Q: What is the target, and where does the binder sit?

A: It is a Corynebacterium TetR transcriptional regulator with a CgmR-like C-terminal domain. The site spans several helices and adjoining loops, mixing hydrophobic side chains, charged groups and exposed backbone. A 68-residue minibinder meets it with its second and third helices. All structures and binding outcomes here are computed, not measured.

Q: Here is the target sequence: MPRKSKRDDILRTAYAIVASDPGGIEAVTYDRLATETDLSKSGLLYHFPSRHALLVGLHEYTAAVWEDKVRAHAGGKDADALTPRERYRAMLVTMSEHEPLAELMVTLHSRTHPDFSRPWLEVEDRWLPRSDDTATDPNLLAASVLASGLWVHDHIYARPLAEGNRAVVVEKLLELIE

And here is the starting binder: MISLSELKKKVKGFKDTGKFTSFDVLGLVNQFMALSIKYKNSPNPEDREDLAEIFKDLEKVLREIKKR

Backbone model:
Amino acid sequence: MPRKSKRDDILRTAYAIVASDPGGIEAVTYDRLATETDLSKSGLLYHFPSRHALLVGLHEYTAAVWEDKVRAHAGGKDADALTPRERYRAMLVTMSEHEPLAELMVTLHSRTHPDFSRPWLEVEDRWLPRSDDTATDPNLLAASVLASGLWVHDHIYARPLAEGNRAVVVEKLLELIE
Amino acid sequence: MISLSELKKKVKGFKDTGKFTSFDVLGLVNQFMALSIKYKNSPNPEDREDLAEIFKDLEKVLREIKKR
């Protein structure tokens, strides 16, 4: 994989901090990033001139990484080359394979400012079923609602589903949208 | 619907005491999401500051419930 930019390296490190540090998003600071990336504070400020810009970048990066994973589960196709069922199937497969806590934290944080939510809304608009799609496809509607419950179970409940039971649920959701 | 001020106090109380269940946390997430929608286009920057403060405490609650 070609190393595209220091910007991407910084943001990858920021996401890793969210995933691993008990302080979560608050632990993503210029001082912490300078330690972890070998960049000076002034080098970091060149890429992200404010904490707001850094957090916007974090959301852009994490939304793009998530979309790349969904696209990979759709045979590398962009969303516009797929049916609504094919799009949601790729999303369900992606959800079944991922550690969810950092994604949950970033998702909830995105709700604190419209600049943070914008990259997620753009991805959502490409991949999630629209009301027109669900109005004519009750199994797609049911699958989308039930997948939200799986996400809650993964992230909120203290007793996660056993891996085998989780796989059964994912299989049933995929059957609804075959 | 609970106010931003009420949710802020509620989440902080759960964070400070550590006394909550998964159902309490589900309720907090649902209330946070509903208020984030209600205040999505608010012209008042204090509303966004309140949401950010609520998120900060909610994140700690979520990390705690995940550890159990």

What does Arg63Tyr do in the binder's third helix?

A: It scores level with the start, which remains the current lead. Arginine hydrogen-bonds to the target's Val18 backbone and lies against its Pro22 and Leu101. Tyrosine keeps only the Pro22 contact, so the others appear dispensable.

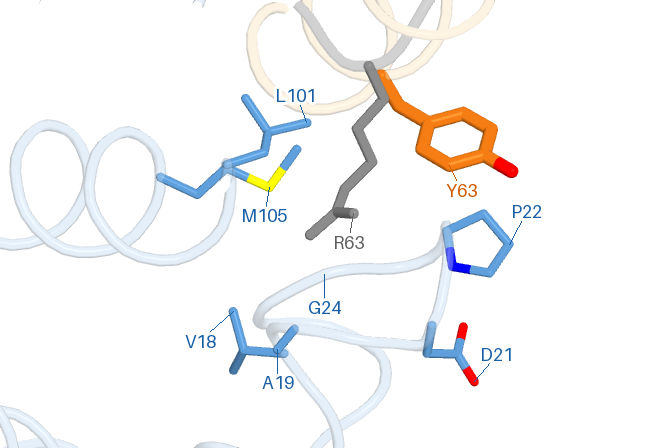
Arg63Tyr near target Val18, Pro22 and Leu101, with the old side chain gray, the new one orange and target residues blue. These views use one predicted model apiece and draw its polar contacts as dashes; the description keeps to bonds found in a majority of the models.

Q: And Leu62Tyr, next door?

A: Predicted affinity falls, so leucine stays. Tyrosine keeps leucine's contacts with target Leu104 and Met105, adds Leu101 and His155, and hydrogen-bonds to the His155 backbone. However, binder Ser22 loses its bond to the target's Ala158 backbone, and binder Val25 leaves target Ile156. The larger ring may disturb the neighboring helix's fit.

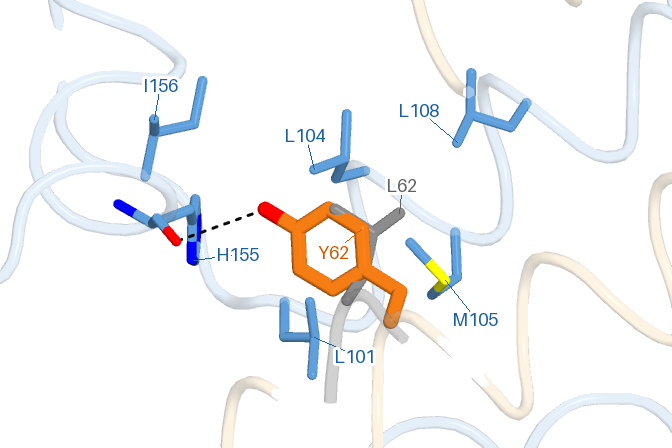
Leu62Tyr among target Leu101, Leu104, Met105 and His155.

Q: What about Ile37Ala, in the second helix?

A: This design scores above the start and becomes the current lead. Isoleucine only grazes target Arg111, and alanine has no lasting contact, so the contacts do not explain the gain.

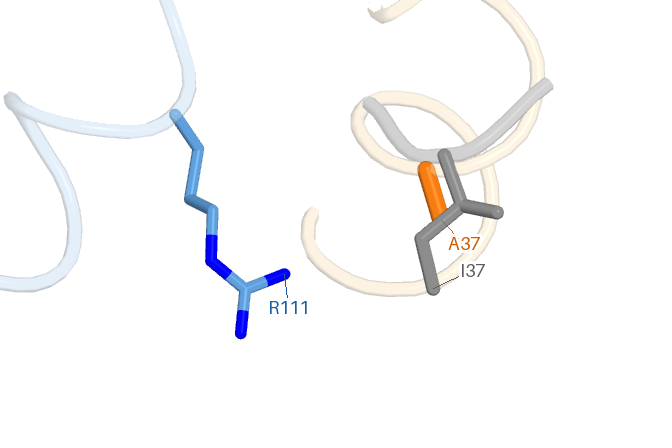
Ile37Ala beside target Arg111.

Q: How does Arg48Lys/Ala52Val fare in the third helix?

A: The calculation disfavors it, and the pair is dropped. Arginine rests against target His113, whereas lysine only brushes Thr112 and Pro114. Valine sits more firmly on target Thr112 than alanine does, but binder Glu59 loses its hold on target Gly24 and the Ile25 backbone. Either substitution could be responsible.

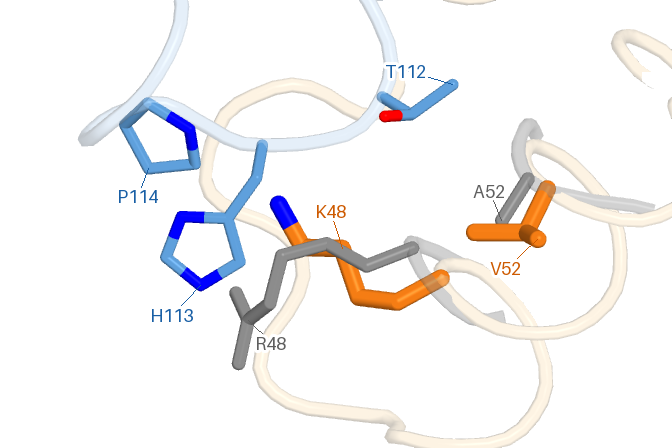
Arg48Lys/Ala52Val near target Thr112, His113 and Pro114.

Q: What happens with Val25Ala?

A: Predicted affinity is about unchanged, and the current lead stands. This second-helix valine touches target Ile156 and alanine does not, which suggests that the contact contributes little by itself.

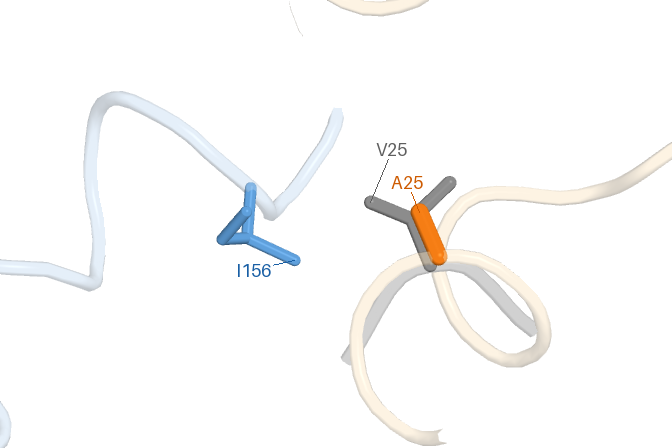
Val25Ala beside target Ile156.

Q: And Glu59Val, in the third helix?

A: It scores far below the current lead and is set aside. Glutamate contacts target Gly24 and Met105 and hydrogen-bonds to the Ile25 backbone. Valine keeps only Met105, and contacts rearrange further along the binder helix. A short nonpolar side chain cannot accept that hydrogen bond, a likely reason for the loss.

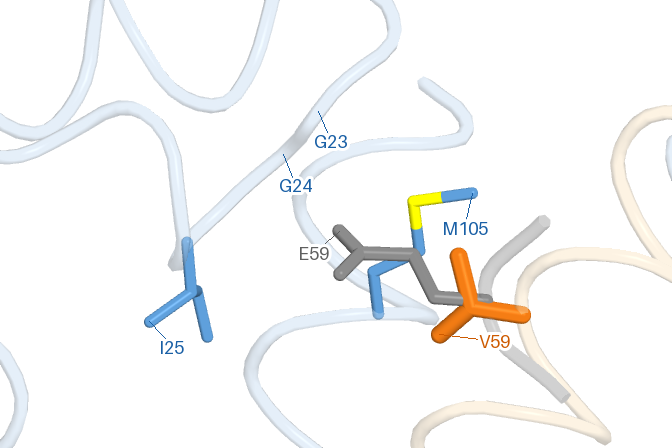
Glu59Val near target Gly24, Ile25 and Met105.

Q: What does Lys66Gln do near the binder's end?

A: The calculation has no clear preference, so lysine stays. Both side chains lie against target Leu101 and hydrogen-bond to His155, so the positive charge seems unnecessary.

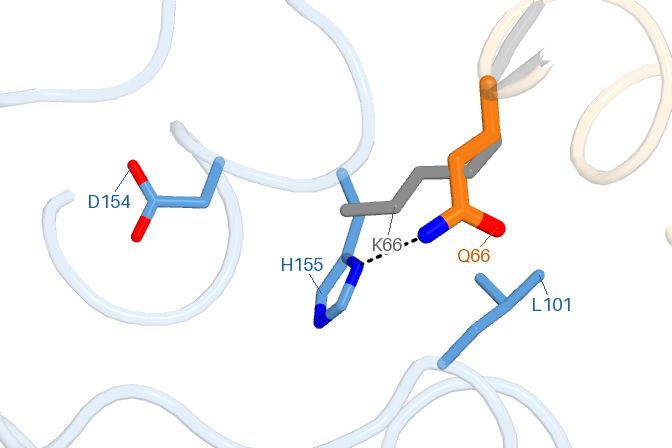
Lys66Gln with target Leu101, Asp154 and His155.

Q: How about Leu35Ala, in the second helix?

A: It scores about the same and is not carried forward. Neither residue steadily touches the target. Elsewhere, binder Phe32 gains target Thr112, binder Lys40 gains target Arg111 and His113, and binder Met33 loses target Leu108, with no evident net effect.

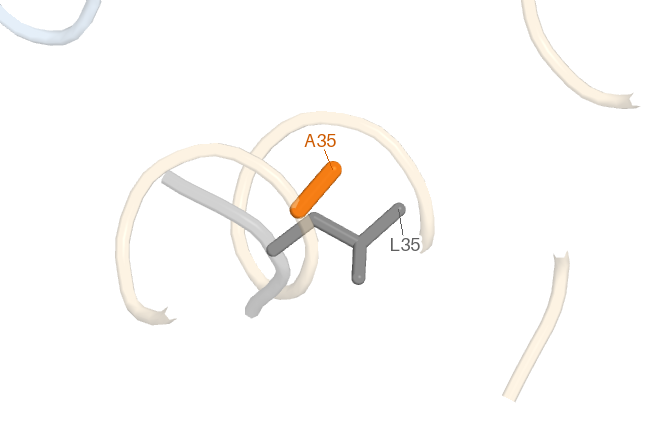
Leu35Ala, with no target residue close enough to draw.

Q: What comes of Phe55Leu?

A: Predicted affinity falls sharply, and phenylalanine is retained. From the third helix, its ring contacts target Ile25, Met105, Leu108, His109 and Thr112. Leucine misses Ile25 and Thr112. Binder Phe32 also leaves target Arg111, and binder Glu59 loses target Gly24 and its backbone bond to Ile25. Leucine is hydrophobic but apparently too small to fill this pocket.

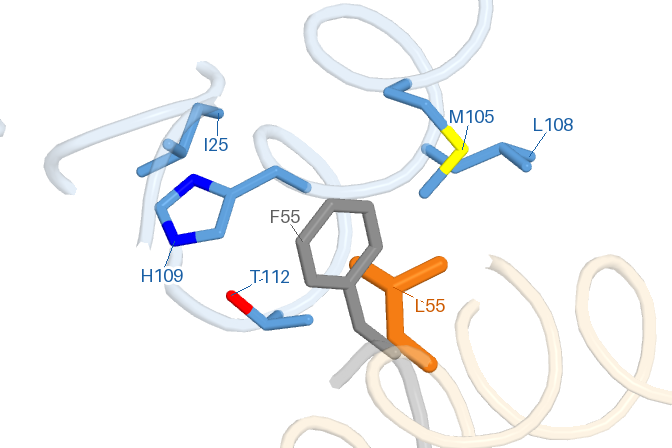
Phe55Leu among target Ile25, Met105, Leu108, His109 and Thr112.

Q: And Phe55Tyr?

A: This one scores on a par with the current lead, which stays. Tyrosine preserves all of phenylalanine's contacts and adds a hydrogen bond to the target's Met105 backbone. The aromatic ring seems to be what matters, while the new bond may only repay the cost of taking a hydroxyl out of water.

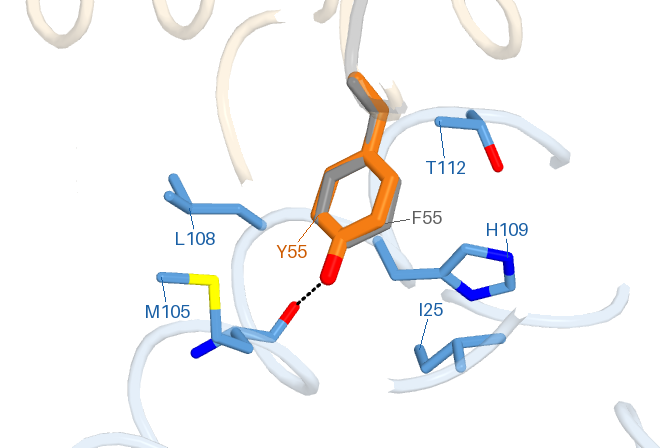
Phe55Tyr among target Ile25, Met105, Leu108, His109 and Thr112.

Q: What about Met33Ala, in the second helix?

A: It is disfavored by the calculation and left behind. Methionine lies along target Leu108 and Arg111. With alanine there is only a hydrogen bond from the binder backbone to Arg111, and binder Glu59 loses target Gly24. The long side chain probably supplies packing that a methyl group cannot.

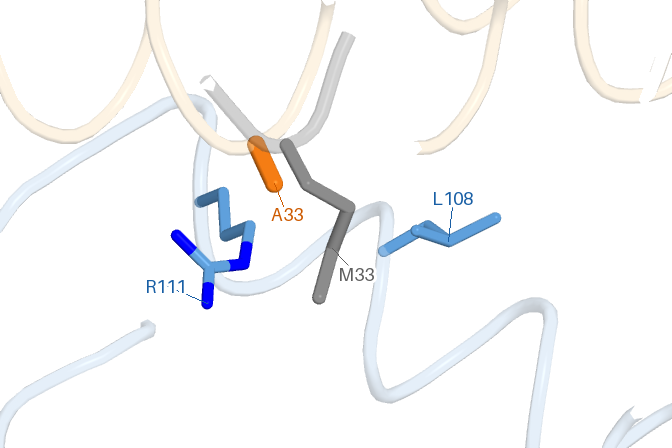
Met33Ala beside target Leu108 and Arg111.

Q: How does Phe23Gln/Ile65Asn compare?

A: Predicted affinity rises, and both substitutions join Ile37Ala in the current lead. In the second helix, phenylalanine rests on target Tyr157, which glutamine only skims. In the third, isoleucine makes glancing contact with target His155 and Ile156, while asparagine hydrogen-bonds to the Ile156 backbone. An amide suits exposed backbone, but the gain cannot be assigned to either substitution alone.

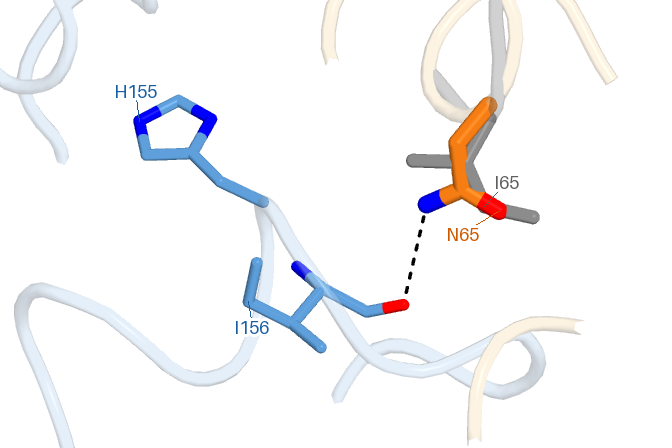
Ile65Asn near target His155 and Ile156.

Q: And Leu26Val?

A: Predicted affinity holds steady, and leucine stays. Both residues reach target Ile156 and Tyr157 from the second helix, so the smaller hydrophobic side chain appears sufficient.

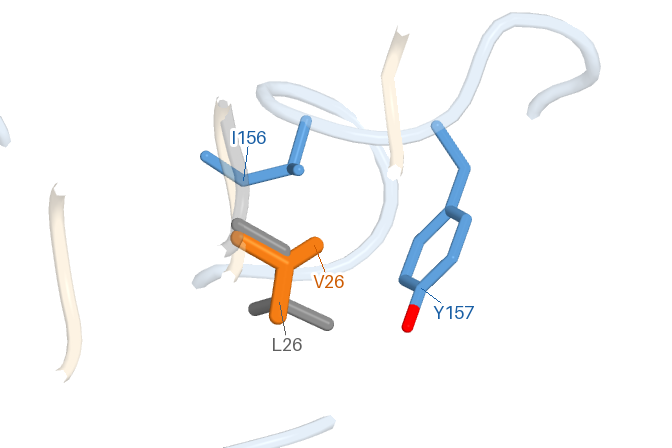
Leu26Val beside target Ile156 and Tyr157.

Q: What does Met33Asp/Ala37Trp do?

A: The design scores below the current lead and is not kept. Aspartate trades methionine's packing against target Leu108 and Arg111 for a salt bridge to Arg111. Tryptophan, like alanine, finds no stable contact. Lost packing would agree with the Met33Ala result, although the tryptophan may also contribute.

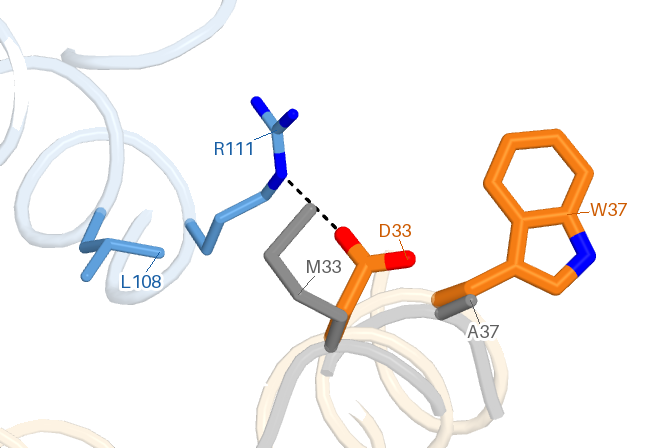
Met33Asp/Ala37Trp near target Leu108 and Arg111.

Q: And Phe55Ser/Leu62Tyr?

A: The calculation strongly disfavors it, so neither is adopted. In the current lead, Phe55 fills its pocket and Leu62 touches target Met105. The variant cannot be placed reliably on the target, so its contacts are unknown. Removing the ring is a plausible cause, given Phe55Leu, but Leu62Tyr is also disfavored alone.

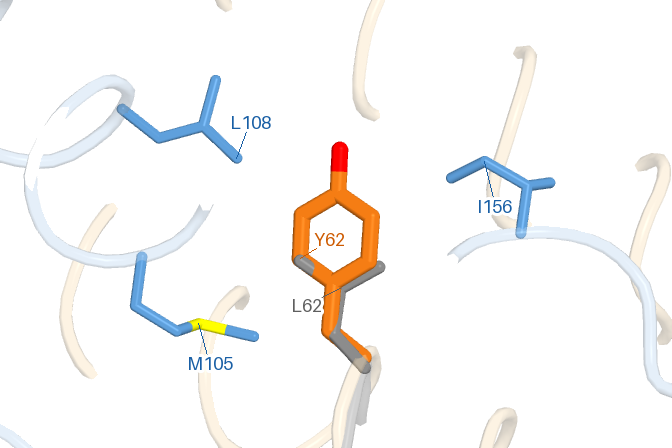
Leu62Tyr with target Met105, Leu108 and Ile156.

Q: What happens with Asp57Phe/Asn65Ile, both in the third helix?

A: Predicted affinity falls steeply, and the current lead is unchanged. Neither residue at binder position 57 steadily touches the target. Restoring isoleucine replaces the bond to the target's Ile156 backbone with faint contacts to His155 and Ile156, and binder Lys66 loses a bond to the target's Asp154 backbone. This fits a useful role for asparagine, though an indirect cost of Asp57Phe remains possible.

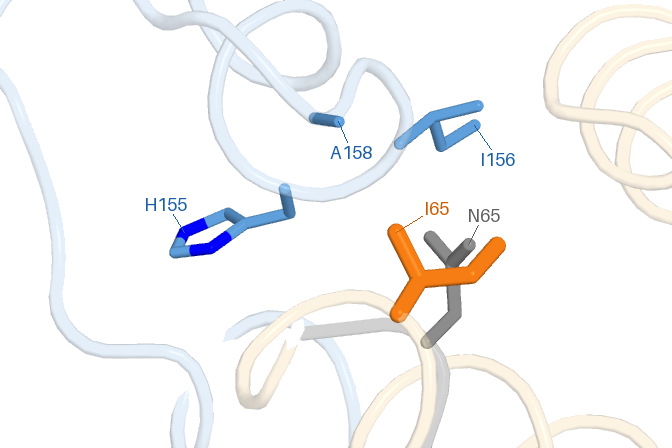
Asn65Ile near target His155, Ile156 and Ala158.

Q: How about Lys40Ile, in the loop between the second and third helices?

A: It is favored by the calculation and becomes the current lead. Lysine has no persistent contact, whereas isoleucine settles against target Arg111, Thr112, His113 and Pro114. Binder Phe32 gains target Thr112 and binder Ser36 bonds to the target's Arg111 backbone, although binder Met33 loses target Leu108. A branched hydrophobic side chain probably fits this surface better than a flexible, charged one.

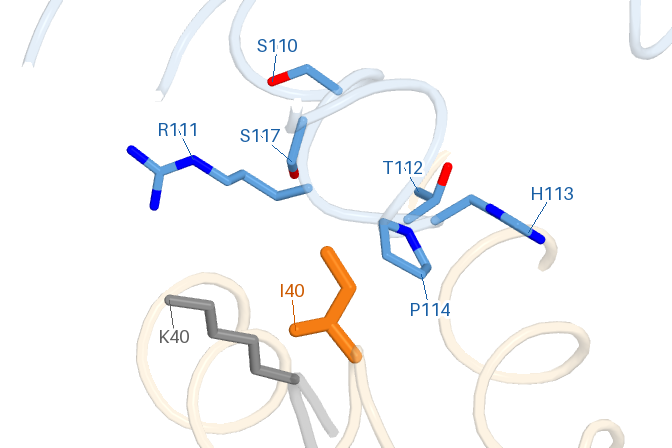
Lys40Ile beside target Arg111, Thr112, His113 and Pro114.

Q: Which design ranks highest overall?

A: The one carrying Phe23Gln/Ile37Ala/Lys40Ile/Ile65Asn. It scores far above the start, and its interface is predicted with confidence. Its sequence is: MISLSELKKKVKGFKDTGKFTSQDVLGLVNQFMALSAKYINSPNPEDREDLAEIFKDLEKVLRENKKR

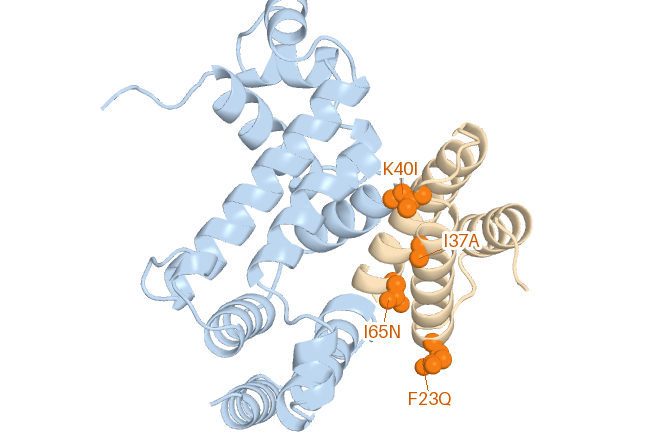
The final complex, with the target pale blue, the binder pale orange and side chains that differ from the start as orange spheres.

Q: So what does this target want from a binder?

A: The predictions favor an aromatic ring, phenylalanine or tyrosine, at binder position 55, in the pocket around target Met105 and Leu108. Beside it, they favor Glu59 reaching the target's Ile25 backbone. Along the target stretch from Arg111 to Pro114, they prefer hydrophobic packing from binder Met33 and Ile40. They also favor Ala37, for unclear reasons, and Asn65 bonding to the target's Ile156 backbone, though that evidence comes only from paired substitutions.

Binder positions 25, 26, 35, 63 and 66 tolerate the substitutions tried. The predictions argue against a smaller, nonaromatic residue at 55, valine at 59, a short side chain at 33 and tyrosine at 62. That tyrosine adds contacts locally while others disappear, so a substitution is best judged across the whole interface.